The target is a glyoxalase-like domain-containing protein.

Target sequence: MQIVLDAQDTQRLATFWAAALADRGYRLPTPPDGAPDWPTWLRAQGVPEEQWGAGFALDNDDPAQPRLYLQRVPEGKTTKNRVHLDLLAGGGAGVPLPEQEQRVDAAVERLVAAGAVLVERRTELGVHWAVLLDPEGNEFCA

Starting nanobody (VHH), numbered sequentially along the chain: EVQLVESGGGVVQPGGSLRLSCVASRIDVDRSIMAWYRQTPGNQRDWLATIMFRETKLYADSVKGRFTVSRDNAKNTVYLQMNSLRPEDTALYYCRDFDNSYWGQGTLVTVSS

Modelled complex:
């Protein structure tokens, strides 16, 4: 299974999600042939600049992890997402609630520093989490 | 070991068409970014086309509108449909896993009368 995220700016969103999912082994792909960055390599291949952002995949060495692909679309977000990622930062109901809150607070601080926007915190049935927006306004939970 | 095997090259007249195939083993073409390159004698390999996930396709300006990249996931095969061929399209054609160093052996296309 592969997860596809629509993005207007695939590199920006890939940079955010690589940071957000780093603890699960996701990272930005390394350019081939020893190139210092992707623009340098793509220019050397002759790829037109307007095509550099058409798609961006996140690397993960664990084959059990779904591939994450960012696909460029012209449309911005207009309505609430019907599917969202949940990072499970608090660890679930088996973790004491004060510890869940500390874990979620740490995740929110890291995610906001990476470009997320905090919407709210919630606690229900012994589980604490946060609702955030990614840099393109897509809802996700932590 | 990853293997990429190109085929479908040959001799064709200007204005003609050819379809190249690249059969992959030990990688899945539906989970890879696959590309076509070509090489003329004395020159570096030139990028021509890339097929990404969700059928996103990129083309060099020199082939845009004439060449089409596609894939058949059931056969683990990538195709390059070449139409309106010109003498300057004469080259050795390679497929590649775009993010990696895996290359095929190449298939020769000659466009001449």
């Amino acid at each position: 299974m592969q997860i596809v995220l629509d993005a207007q700016d695939t590199q920006r969103l890939a940079t955010f999600w690589a940071a957000a999912l780093a603890d699960r082994g996701y990272r930005l792909p390394t350019p081939p042939d020893g190139a210092p960055d992707w623009p340098t390599w793509l220019r050397a291949q002759g790829v037109p600049e307007e095509q550099w952002g058409a798609g961006f995949a996140l690397d993960n060495d664990d084959p059990a992890q779904p591939r994450l692909y960012l696909q460029r679309v012209p449309e911005g977000k207009t309505t609430k997402n019907r599917v969202h990622l949940d990072l499970l930062a608090g660890g679930g109901a088996g973790v004491p609630l004060p510890e869940q809150e500390q874990r979620v607070d740490a995740a929110v601080e890291r995610l906001v520093a990476a470009g997320a926007v905090l919407v709210e915190r919630r606690t229900e049935l012994g589980v604490h989490w946060a609702v955030l927006l990614d840099p393109e306004g897509n809802e996700f939970c932590a | 070991e990853v293997q990429l095997v190109e085929s479908g090259g040959g001799v064709v007249q200007p204005g003609g068409s050819l379809r190249l195939s690249c059969v992959a083993s030990r990688i899945d073409v539906d989970r890879s970014i696959m590309a076509w390159y070509r090489q003329t004698p004395g020159n570096q390999r030139d990028w021509l086309a890339t097929i990404m996930f969700r059928e996103t396709k990129l083309y060099a300006d020199s082939v845009k509108g004439r060449f089409t990249v596609s894939r058949d996931n059931a056969k683990n095969t990538v195709y390059l449909q070449m139409n309106s061929l010109r003498p300057e399209d004469t080259a050795l054609y390679y497929c590649r896993d775009f993010d990696n160093s895996y290359w095929g052996q190449g298939t020769l296309v000659t466009v001449s009368s």

Every structure and every effect on binding described here comes from computation, and none from an experiment.

Q: What happens when the binder's CDR2 takes R54Y, T56Y and Y59N?

A: The variant ranks worse than the start. It gains two aromatic rings, loses another and sheds a positive charge. Neither design can be placed reliably on the target, so contacts cannot explain the drop. The start remains the baseline.

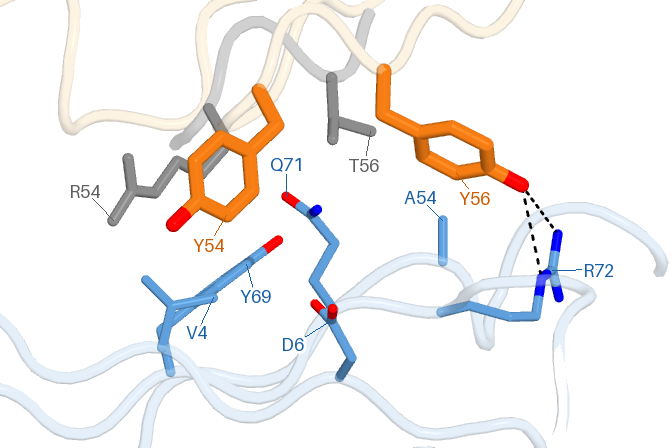
R54Y and T56Y with target V4, A54, Y69 and Q71; old side chains are gray, new ones orange and target residues blue. The close-ups each come from a single predicted structure, whose polar contacts are dashed; the text goes by what most predictions agree on, which may be fewer bonds.

Q: How about F53L and L58M in CDR2, with S101T in CDR3?

A: These mutations are predicted to be harmful. Positions 53 and 58 stay hydrophobic but change shape, and 101 gains a methyl group. The binding mode is still unresolved, and the baseline stays.

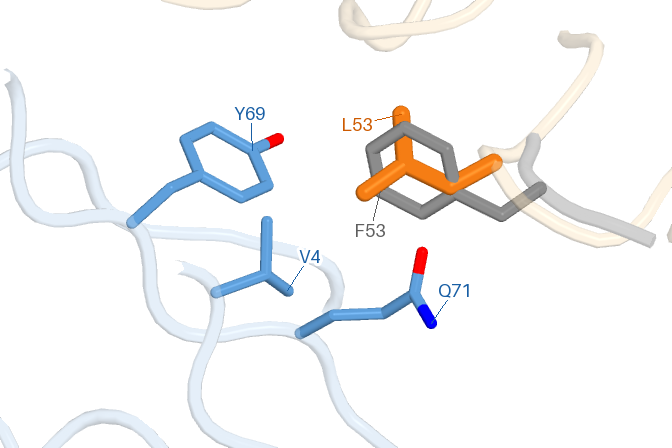
F53L with target V4, Y69 and Q71, the old binder superimposed on the new pose.

Q: Suppose each loop changes, with I33L in CDR1, Y59F in CDR2 and R96Q in CDR3?

A: This trial scores below the baseline. A branch point moves, a hydroxyl disappears and a positive charge is neutralized, but there is no dependable interface in which to interpret them. None is kept.

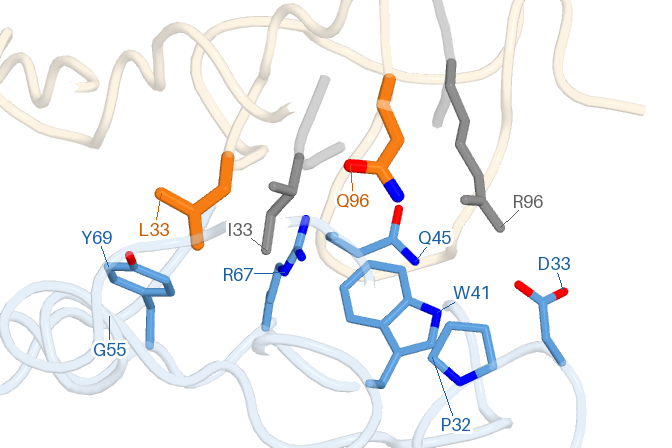
R96Q and I33L with target residues including P32, D33, W41 and Q45.

Q: What do R31N in CDR1, Y59R in CDR2 and F98L in CDR3 do?

A: The design ranks far higher and becomes the baseline. The binder now has a credible position on the target. Its N31 hydrogen-bonds to target R67, R59 makes a backbone hydrogen bond with target Q51, and L98 rests against target P32 and W41, whose rings suit a nonpolar neighbor. The mutations arrive together, so none can claim the gain alone.

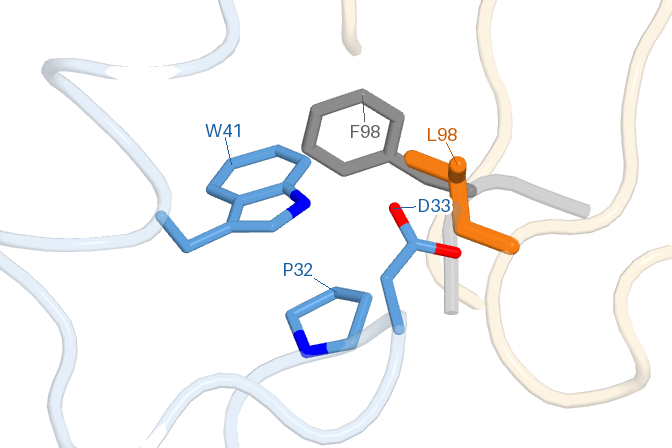
F98L with target P32, D33 and W41, the old binder superimposed on the new pose.

Q: What if N31R restores the CDR1 arginine while R54K changes CDR2?

A: The pair ranks better, and both are carried forward. Binder R54 sat near target R67, positive beside positive, whereas K54 lies against target Q2, V4 and Y69. Meanwhile, binder position 31 trades its hydrogen bond for packing against R67, bringing its own positive charge close. The new arrangement at 54 may outweigh that repulsion, but the trial does not separate the effects.

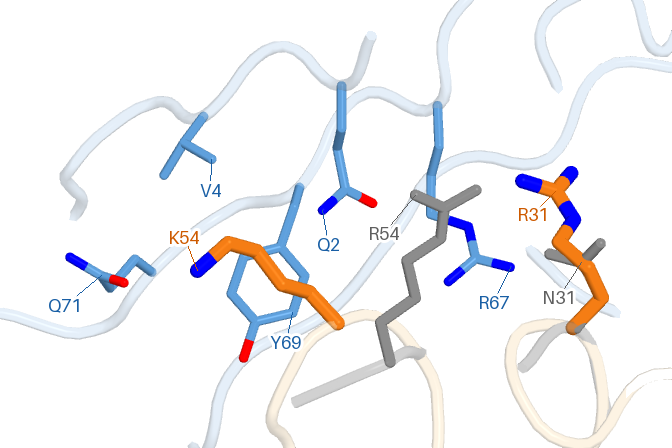
R54K and N31R with target Q2, V4, R67, Y69 and Q71.

Q: How does CDR2 respond to T50E and L58F?

A: The variant ranks far lower and is dropped. In the baseline, binder T50 grazes target W41, and L58 fits against target V47 and Q51. After mutation, the binder's placement becomes uncertain. A carboxylate beside tryptophan may be costly to shield from water, or a rigid ring may fit poorly in leucine's space.

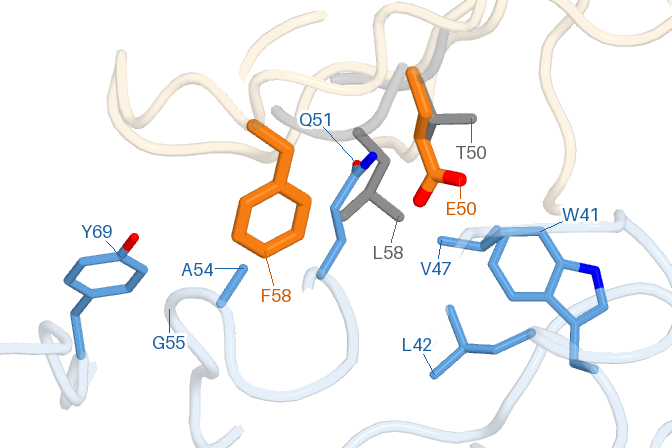
L58F and T50E overlaid on the earlier pose, with target W41, L42, V47 and Q51.

Q: And D30Q in CDR1 with L58Y in CDR2?

A: These are expected to hurt badly, so the baseline holds. Binder D30 only brushes target R67, though glutamine removes a charge complementary to it. Tyrosine puts another ring where binder L58 meets target V47 and Q51, and again no reliable pose emerges. This suggests that 58 dislikes aromatic bulk, although neither ring is tested alone.

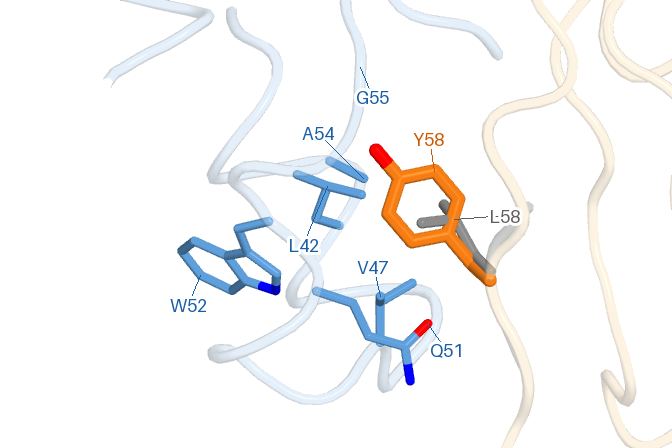
L58Y overlaid on the earlier pose, with target L42, V47, Q51 and W52.

Q: What comes of D30F and I33T in CDR1, plus R59H in CDR2?

A: The design scores far below the baseline and is set aside, with no clear docking position. Binder I33 had nestled against target P32 and W38, a nonpolar patch that smaller, polar threonine probably covers less well. The trial also removes the acid near target R67 and replaces the residue bonded to target Q51, so the cause is ambiguous.

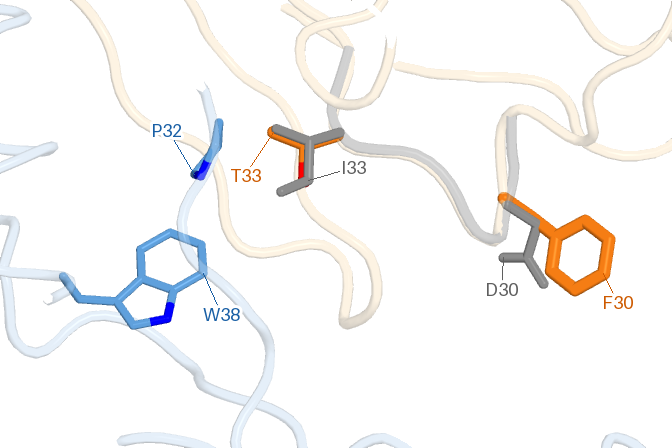
I33T and D30F overlaid on the earlier pose, with target P32 and W38.

Q: Where do I33Y in CDR1 and T56G in CDR2 leave the design?

A: It ranks far worse, and neither mutation is kept. Binder T56 had packed against target A54 and G55 while hydrogen-bonding to the G55 backbone and to Y69. Glycine has no side chain for that work, and tyrosine at 33 may crowd target P32 and W38. Either could explain why the modelled complex becomes unreliable.

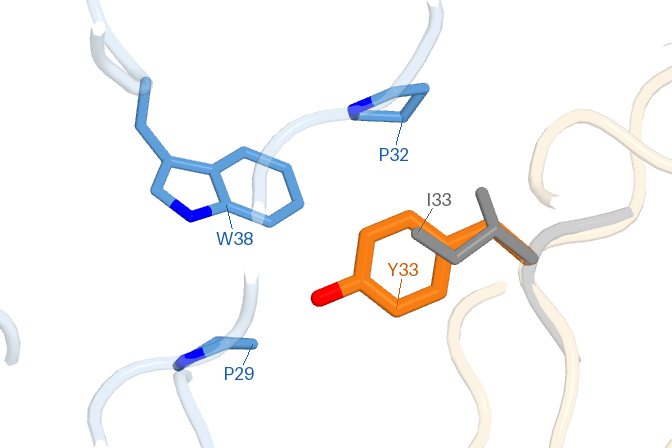
I33Y overlaid on the earlier pose, with target P29, P32 and W38.

Q: What about K54F and L58V, both in CDR2?

A: They are predicted to be very harmful, leaving the baseline in place. A stiff ring replaces the flexible lysine along target Q2, V4 and Y69, while the shorter valine may not reach target V47 and Q51. No trustworthy pose results, which hints that hydrophobicity without a matching shape is insufficient here.

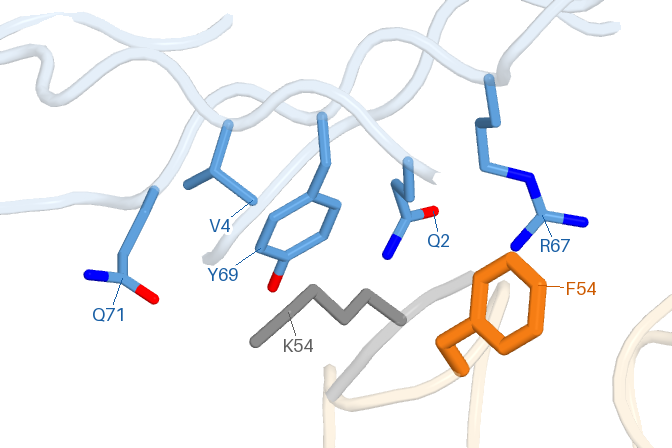
K54F overlaid on the earlier pose, with target Q2, V4, R67 and Y69.

Q: How do D30T in CDR1 and E55L in CDR2 fare?

A: They rank far lower and are discarded. Binder position 30 loses its light touch on target R67, and 55 shifts from skimming target Y69 to skimming Q71. Elsewhere, binder K54 loses its packing with target V4, as does framework D61 with target P48. Those indirect losses, or the removal of two negative charges, may matter more than the faint local contacts.

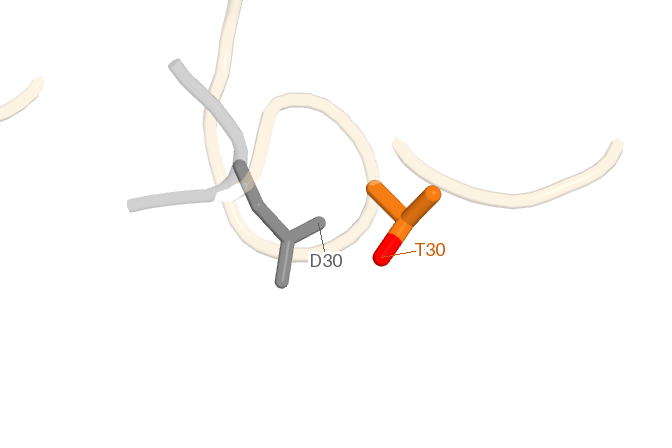
D30T, with no target residue near enough to draw.

Q: Suppose CDR2 takes M52I, F53Y and E55I?

A: The result scores far below the baseline, which stands. Binder M52 had leaned on target W38, and F53 sat among target P29, W38, F56, A57 and Y69, while E55 hardly reached that tyrosine. The variant has no well-defined binding mode. A hydroxyl may be unwelcome in that largely nonpolar pocket, and branched isoleucine may not follow W38 as methionine does.

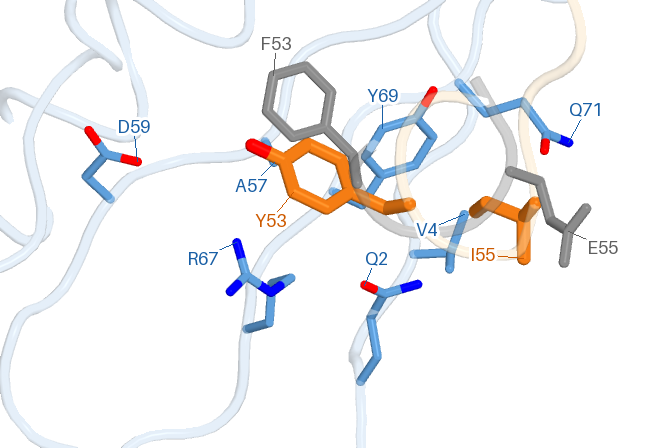
F53Y and E55I with target residues including V4, A57, R67 and Y69.

Q: What if F53Y comes instead with T56L in CDR2 and L98I in CDR3?

A: This too ranks far worse and is not adopted. Leucine cannot make binder T56's side-chain hydrogen bonds, and isoleucine reshapes the contact with target P32 and W41. Both trials containing F53Y leave the pose in doubt, casting suspicion on the added hydroxyl without isolating it.

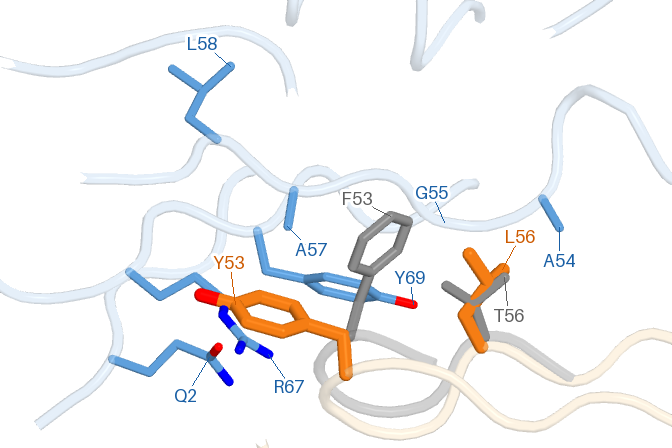
F53Y and T56L overlaid on the earlier pose, with target A54, G55, A57 and Y69.

Q: What follows from E55A and K57R in CDR2, with L98D in CDR3?

A: The combination is predicted to be helpful and becomes the baseline. Binder positions 55 and 57 keep their glancing contacts with target Y69 and Q51, respectively. D98 still meets target P32 but gives up W41, while the binder's framework W47 gains packing against target Q45 and G46. The local contacts offer little explanation, so the benefit may come from a small resettling that engages the framework.

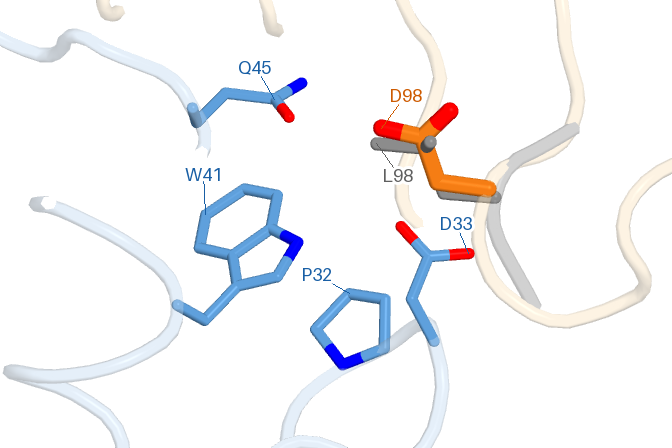
L98D with target P32, D33, W41 and Q45.

Q: How does the design take I33A in CDR1, R59L in CDR2 and D98Q in CDR3?

A: These mutations are expected to hurt greatly, and none is retained. Alanine removes most of the side chain that covered target P32 and W38, a plausible reason the binder no longer docks convincingly. However, the binder residues facing target Q51 and P32, at 59 and 98, change too and may contribute.

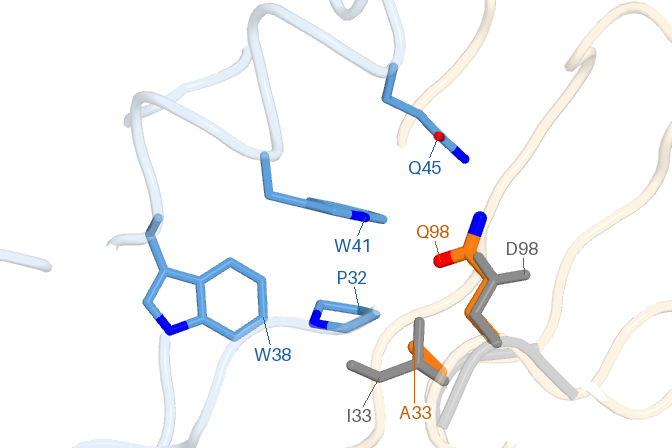
D98Q and I33A overlaid on the earlier pose, with target P32, W38, W41 and Q45.

Q: What is the effect of K54R and R57T in CDR2, with D98G in CDR3?

A: The variant ranks far lower, and the baseline is unchanged. Binder R54 keeps lysine's target partners, Q2, V4 and Y69, and T57 still grazes target Q51, but G98 only brushes target P32 and D33. Framework packing is also lost, between binder W47 and target Q45 and between binder D61 and target P48. Glycine may loosen CDR3 and shift the binder, though the other mutations cannot be excluded.

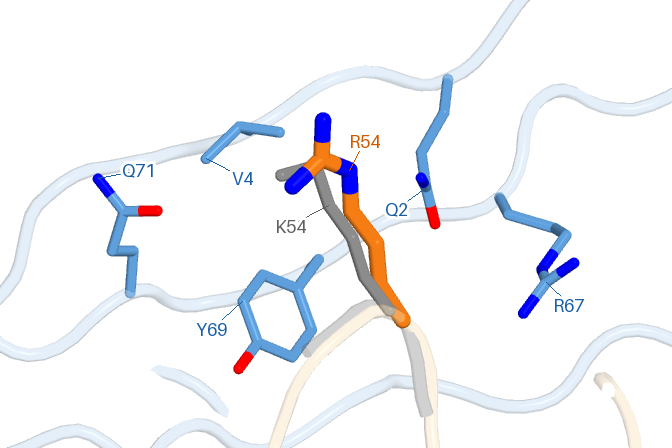
K54R with target Q2, V4, R67, Y69 and Q71.

The best design comes from the trial of E55A, K57R and L98D. It ranks far above the start, differs from it by R54K, E55A, K57R, Y59R and F98D, and has a confidently predicted interface.

Final sequence: EVQLVESGGGVVQPGGSLRLSCVASRIDVDRSIMAWYRQTPGNQRDWLATIMFKATRLRADSVKGRFTVSRDNAKNTVYLQMNSLRPEDTALYYCRDDDNSYWGQGTLVTVSS

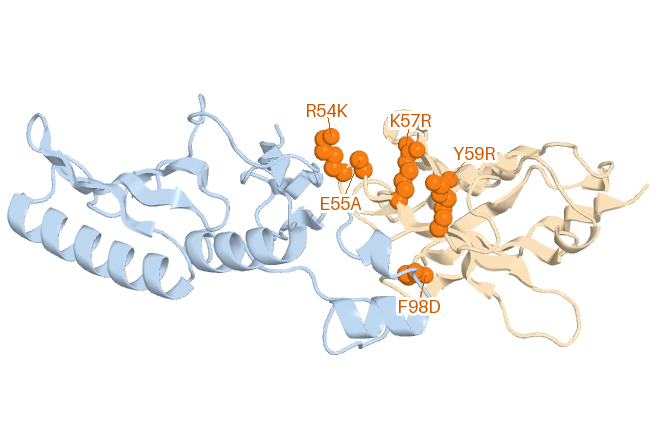
The final complex, with the target pale blue, the binder pale orange and side chains that differ from the start as orange spheres.

What, then, does this target want? The predictions favor a closely fitted nonpolar core: binder F53 in the pocket of target P29, W38, F56, A57 and Y69, I33 and M52 against target W38, and L58 against target V47. Beside it, they favor a small hydroxyl-bearing residue at binder 56, bonded to target G55 and Y69, and a flexible lysine at 54.

Around that core, the model pairs binder D30 with target R67 and binder R96 with target D33 in salt bridges, while binder R59 keeps its backbone bond with target Q51. The framework joins in, with Y37 hydrogen-bonding to target Q45, W47 covering target Q45 through V47, and D61 meeting target P48. Binder position 98 accommodates either leucine or aspartate against target P32.

The predictions disfavor designs that resize I33 or L58, add a hydroxyl to F53, strip the hydroxyl from T56, remove the acid at 30 or loosen the framework contacts. Because every trial combines mutations, these are recurring patterns rather than isolated effects.